Side-chain replacements in a minibinder against a transposase DDE domain protein

The starting binder covered a largely polar, loop-rich surface of the transposase DDE domain-containing protein from Bacteroides heparinolyticus. This surface combined acidic side chains, exposed backbone groups and a small hydrophobic patch. All structures described here, and every gain, loss or lack of change, were computed rather than measured.

Target sequence: MPLLVYEGKSGKMILPILRPGQRNKSLSVHDILKRIIERIHKVWPRCVIELRGDSNFCSHEFMDWVEDECCFIEFVTGITANSVLYGRIDKHLRRCRNRYKKDHSDVRMYHSFEYRAGTWQHSQRIIAKNEINALREHARFIVTSNCNNKPETIYTSCGEWSCG

Starting 89-residue minibinder: MDDRDIRVIEDPGADPELVRKAREAAREYARRYPGLKFVVKIFVDKSGKSQRVKIVGKPSDDSPAIIFFLDPEGRELLRLYRDFNVRPR

Backbone model:
């Protein structure tokens, strides 16, 4: 899944970035992004840059770099589900299951919470999409610097590519 | 006090005095930029000793933003605009 760079006002995709296969993915992705972002920012210094990527681009180095050095960036990336993230939404998943039982119809609910993993310097917003239907129950997670917009709005703008 | 257009998000251990200063700054920003909804975020590093503030104002639906960064004393360090049509009163 490529990393997609969007112009913030229009939402148009500016540049897809394919993640190269290599032994040190975090450093390579970081270096490529930094060069591209610096060039874009030099040309359009007053624009906010939206970065959207899948879980392969989610790293504490990336998020720390954005928060510390690139305040003009808003990001939305997938994050790989793990037992800690599932634990944070346990009560919410129970509510989704109860609604499915009560309403006898498919459930899709969005929730957000602040979260800081042990390696992260700063808390970030996690958005969970929880779906229950006759075939399965599934939760997906994204991480974003956008604390203003509603979770569903942010999540659905992420598109169809894998977010984790 | 929680103004209806101002939401505050704090890391654990946020300094109450910094939170108070950040809320006051956001209230002033809200007066100067009516029609924006503000979110104040207080970042506390893992040691709990370094804190900073980011304040983002957006209209209700998404695209334009004004972003303020404050030091631990609540003083404005940086201000960014995403939409040049947003104006103070």
């Amino acid at each position: 899944m490529p990393l997609l760079v969007y112009e913030g006002k229009s939402g148009k995709m500016i540049l897809p970035i394919l993640r190269p296969g290599q032994r040190n993915k975090s450093l390579s992705v970081h270096d490529i992004l930094k060069r591209i972002i610096e060039r874009i920012h030099k040309v359009w210094p007053r624009c906010v840059i939206e970065l959207r990527g899948d879980s392969n681009f989610c790293s504490h180095e990336f998020m720390d770099w954005v928060e510390d050095e690139c305040c003009f960036i808003e990001f939305v990336t997938g994050i790989t589900a793990n037992s800690v993230l599932y634990g944070r939404i346990d009560k919410h998943l129970r509510r989704c299951r109860n609604r499915y039982k009560k309403d006898h119809s498919d459930v899709r609910m969005y929730h957000s919470f602040e979260y800081r993993a042990g390696t992260w310097q700063h808390s970030q917003r996690i958005i969970a999409k929880n779906e229950i239907n006759a075939l399965r129950e599934h939760a997906r997670f994204i991480v974003t610097s956008n604390c203003n917009n509603k979770p569903e709005t942010i999540y659905t703008s992420c598109g169809e590519w894998s977010c984790g | 006090m929680d103004d209806r257009d101002i939401r505050v998000i704090e890391d654990p251990g946020a300094d109450p005095e910094l939170v108070r200063k950040a809320r006051e700054a956001a209230r002033e920003y809200a007066r100067r930029y009516p029609g924006l909804k503000f979110v104040v975020k207080i970042f506390v590093d893992k040691s709990g000793k370094s804190q900073r503030v980011k304040i983002v104002g957006k209209p209700s639906d998404d695209s334009p933003a004004i972003i303020f960064f404050l030091d631990p004393e609540g003083r404005e360090l940086l201000r960014l605009y995403r939409d040049f049509n947003v104006r103070p009163r």

The first design carried K41->R + R82->I. Binder K41, on strand 2, had formed a salt bridge with target E114 and a hydrogen bond to the target S123 backbone. Binder R82, on strand 5, had rested on target V48 and paired with target E50 and E74. Predicted affinity fell sharply, and no reliable complex was obtained. Isoleucine cannot form salt bridges, a plausible cost, although the two replacements were not separated.

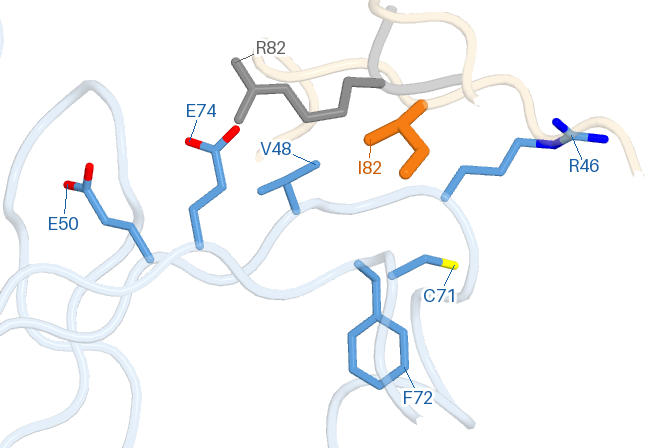
Binder R82->I near target V48, E50 and E74, with the old side chain gray, the new one orange and target residues blue. Each close-up shows one of several predicted models, with close polar atoms joined by dashes; the text follows the consensus of the predictions, so the two can differ.

V56->T + R82->M altered the same arginine along with binder V56, which had packed against target N148 from strand 3. The pair was computed to be unfavorable, and the binder's placement became uncertain. Methionine is long but uncharged, so lost pairing with the target's acids may again have contributed.

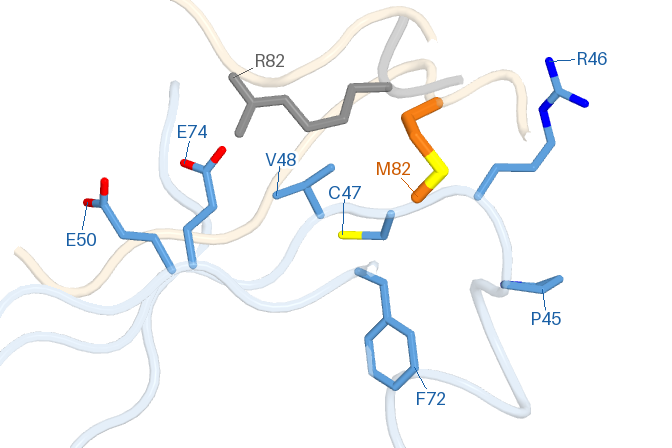
Binder R82->M near target V48, E50 and E74.

Next came I9->H + G57->N + L80->F. Binder I9, on strand 1, had contacted target E114 and C147, binder G57 had grazed target N148, and binder L80, on strand 5, had lain against target C71 and F72. A large fall in predicted affinity followed. Without a dependable model of the complex, it could not be assigned to any one replacement.

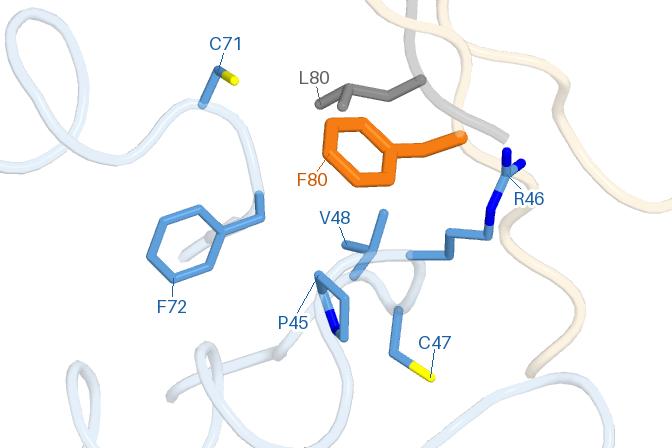
Binder L80->F near target V48, C71 and F72.

I9->R + D11->Y + K46->D changed I9 together with two binder loop residues. D11 had hydrogen-bonded to target S123, while K46 had packed against target R116 and Q121 and bonded to the backbone of target G118 and W120. This design was computed to be strongly unfavorable and had no well-defined binding mode. Aspartate cannot donate hydrogen bonds as lysine does, which was one possible cause.

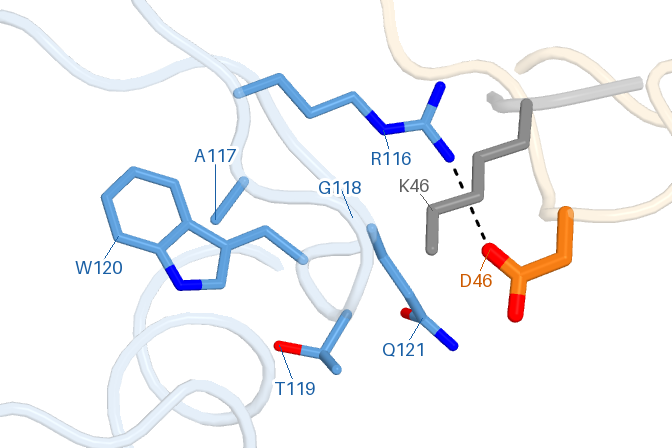
Binder K46->D beside the target loop from R116 to Q121.

I9->L + K46->R + S60->E revisited two of those positions and added binder loop residue S60, which had brushed target N149. Predicted affinity was essentially unchanged, and the starting binder remained the parent sequence. In a shifted pose, L9 packed against target E114, S123 and C147, and the E60 backbone bonded to target N149. Binder R46 paired with target D64 and bonded to target Q121. New contacts apparently balanced those lost.

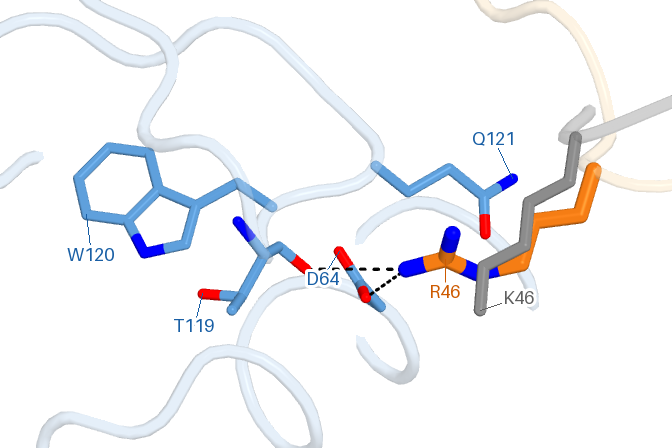
Binder K46->R near target D64 and Q121, with the old binder laid onto the new pose.

D11->E lengthened the binder acid that had bonded to target S123. Predicted affinity rose, and this design became the parent sequence. E11 packed against target H122 and hydrogen-bonded both to it and to the target S123 backbone. The extra methylene probably let the carboxylate reach this loop more easily, although contacts also changed elsewhere, with binder R82 releasing target V48 and E74.

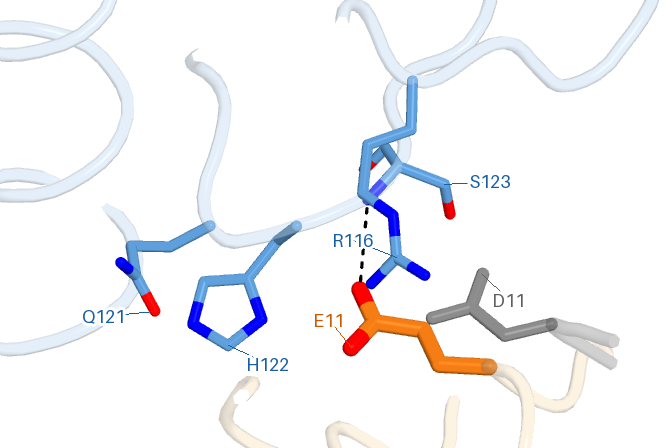
Binder D11->E near target H122 and S123.

The following design combined D45->L + Q51->R + R79->E. In the binder, loop residue D45 had only skimmed target Q121 and H122, Q51 on strand 3 had lacked a steady partner, and the R79 backbone had bonded to target R46. The combination was computed to be favorable, and all three replacements entered the parent sequence. The binder shifted, with L45 packing against target Q121 and E79 scarcely reaching target R46. R51 lay against target E67, formed a salt bridge with target D68 and bonded to target Q121. A long cation suits this acidic patch, but its share of the gain was not isolated.

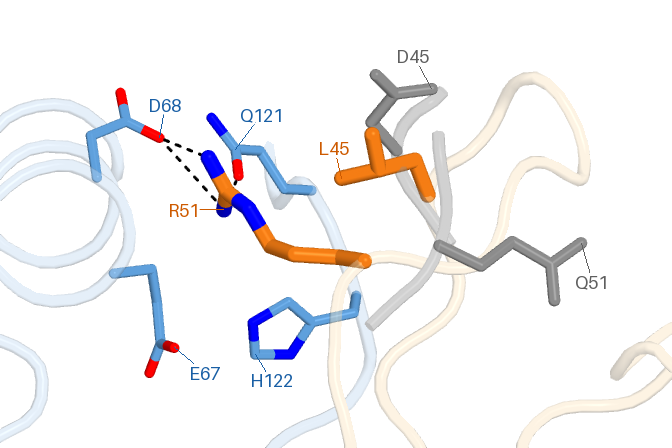
Binder Q51->R and D45->L near target E67, D68, Q121 and H122.

V39->H + F69->K + Y81->V spanned binder strands 2, 4 and 5. V39 had contacted target N148 and F69 target C71, while Y81 had leaned on target R46 and paired its backbone with those of target R46 and V48. Predicted affinity dropped steeply, with no trustworthy pose. Putting polar groups at packing sites while removing two aromatic rings may have been responsible.

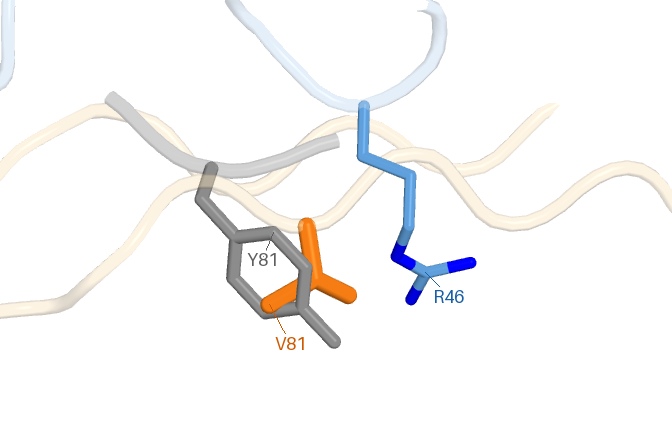
Binder Y81->V beside target R46.

Y81->I + R82->Y + D83->N replaced that tyrosine and the next two binder residues. In the current parent sequence, R82 had engaged target V48, E74, N148 and N149, and the D83 backbone had bonded to that of target G8. The computed effect was highly unfavorable. In the altered pose, I81 kept a backbone bond to target R46 but not V48, Y82 hardly met target V48, and N83 had no stable contact. Loss of both the arginine's polar network and some backbone pairing was a likely explanation.

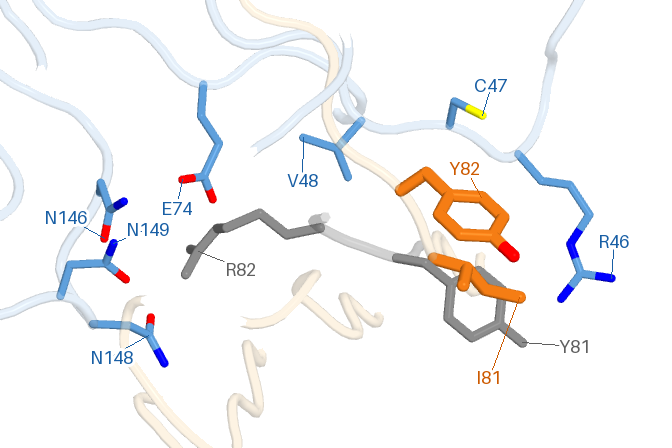
Binder R82->Y and Y81->I near target R46, V48, E74 and N148.

L80->S changed only the binder leucine that by then sat against target R46, V48 and F72. Predicted affinity fell greatly. S80 made no lasting contact and the binder moved, suggesting that serine was too small and polar to cover this hydrophobic patch.

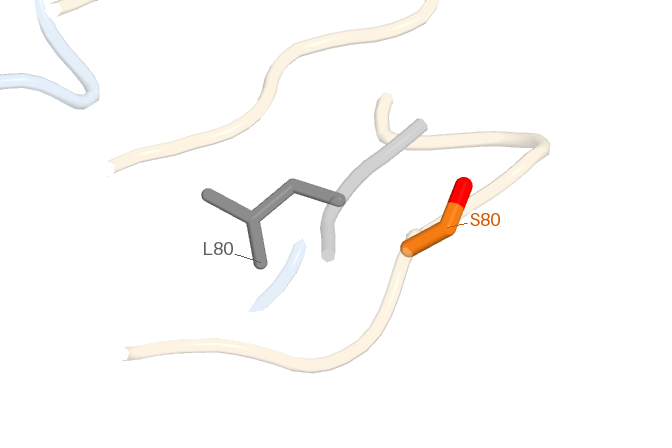
Binder L80->S, with the old binder laid onto the new pose and no target residue close enough to draw.

In E11->L + F43->L, both original binder residues had packed against target H122, and E11 had also bonded to target S123. The design was computed to be unfavorable. The pose shifted, leaving L11 against target E114 and L43, on strand 2, in marginal contact with target E67. The loss of the carboxylate's hydrogen bonds, the ring's packing or both probably mattered.

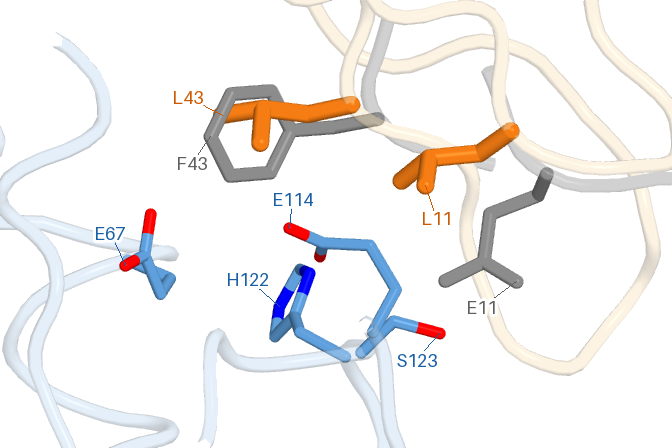
Binder E11->L and F43->L near target E67, E114, H122 and S123.

V56->L enlarged the binder valine that had rested on target N148. The predicted loss of affinity was large, and the complex could not be modelled with confidence. A compact, beta-branched residue may fit this strand position better, though no contacts were available to confirm this.

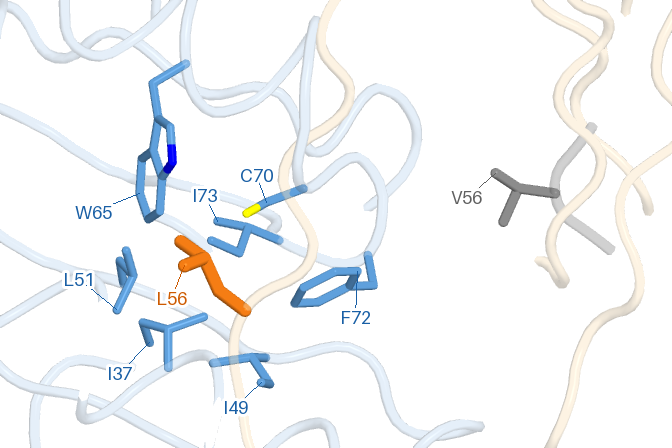
Binder V56->L laid onto the earlier design's pose, with target W65, C70, F72 and I73 among the residues drawn.

Another design carried I9->V + K54->L + N85->K. Binder I9 had touched target E114, and binder loop residue N85 target S10. K54, on binder strand 3, had paired with target E74 and bonded to the target S145 backbone. Together the replacements were computed to be very unfavorable, and no convincing pose emerged. Leucine could supply neither of the lysine's polar interactions, which may have been part of the cost.

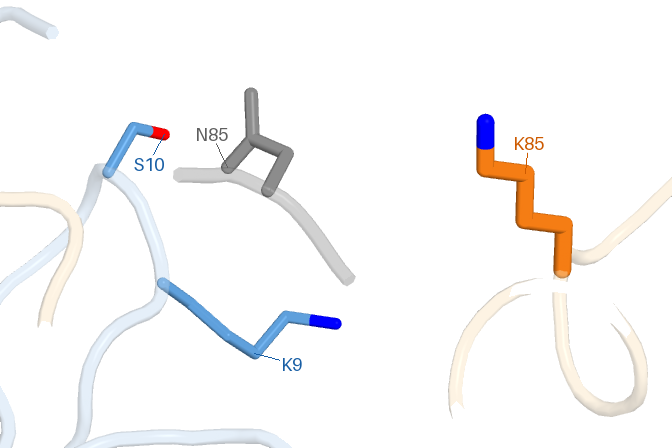
Binder N85->K near target K9 and S10, with the variant laid onto the earlier design's pose.

K46->T + F84->L involved two binder loop residues. K46 had bonded to the backbone of target G118 and Q121, whereas F84 had no consistent partner on the target. Predicted affinity fell far below that of the parent sequence, and the docking was unresolved. Threonine may have been too short to reach target G118, but an effect of F84->L could not be excluded.

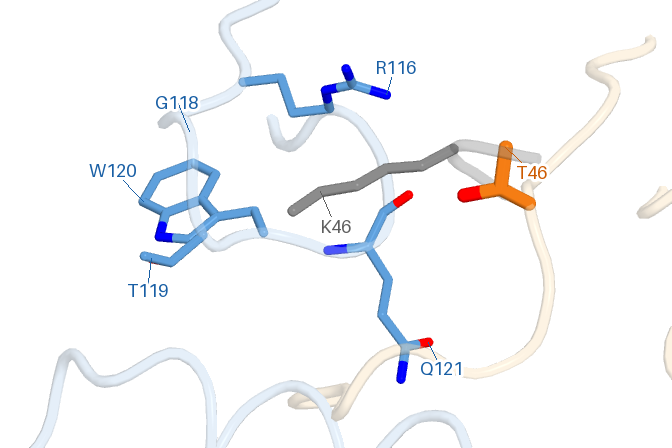
Binder K46->T near target R116, G118 and Q121, with the variant laid onto the earlier design's pose.

In K58->Q + F69->Y, the binder's strand 3 lysine had bonded to target N149, and its phenylalanine had packed against target C71. Predicted affinity rose, and both replacements were kept. Q58 hydrogen-bonded to target N148 and N149, while Y69 retained its packing and added a bond to the target C71 backbone. Each extended an existing contact, so either could have supplied the gain.

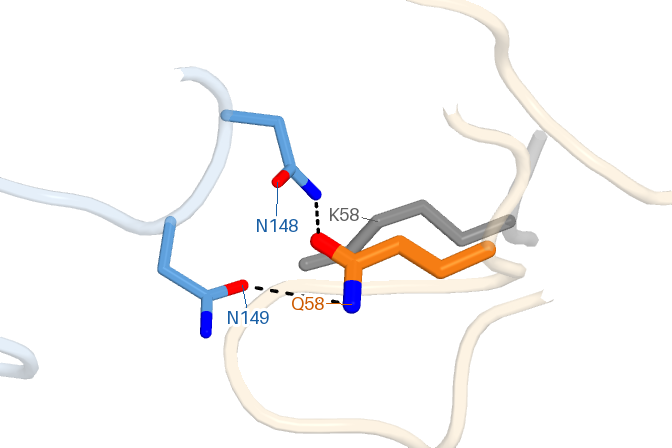
Binder K58->Q near target N148 and N149.

This design was the best overall. It carried D11->E + D45->L + Q51->R + K58->Q + F69->Y + R79->E and was computed to be far more favorable than the starting binder, with a confidently predicted interface.

Final sequence: MDDRDIRVIEEPGADPELVRKAREAAREYARRYPGLKFVVKIFVLKSGKSRRVKIVGQPSDDSPAIIFYLDPEGRELLELYRDFNVRPR

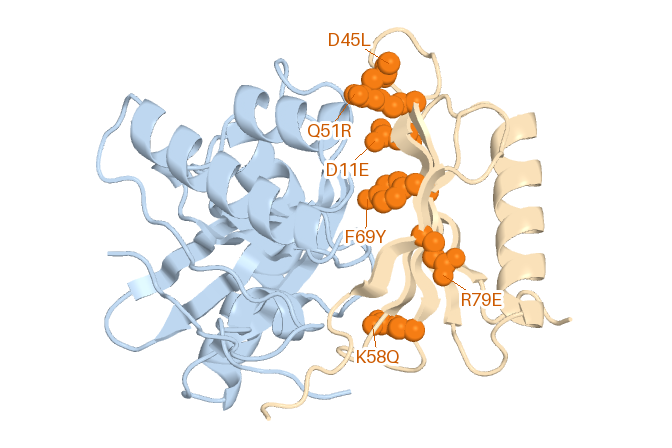
The final complex, with the target pale blue, the binder pale orange and side chains that differ from the start as orange spheres.

Overall, the predictions favored a binder that met the target's loops with hydrogen bonds and its acids with long cations. Single replacements gave the clearest support for glutamate at binder position 11 beside target S123, valine at 56 against target N148, and leucine at 80 on target V48 and F72. Binder L45, R51, Q58, Y69 and E79 were favored only in combinations. In the final model, binder K41 paired with target E114, binder R51 and R52 with target D68 and E67, and binder K54 and R82 with target E74. Binder K46 and Y81 held the target's backbone. The predictions argued against enlarging position 56 to leucine or making position 80 small and polar, and, less directly, against removing the positive charges at 46, 54 and 82.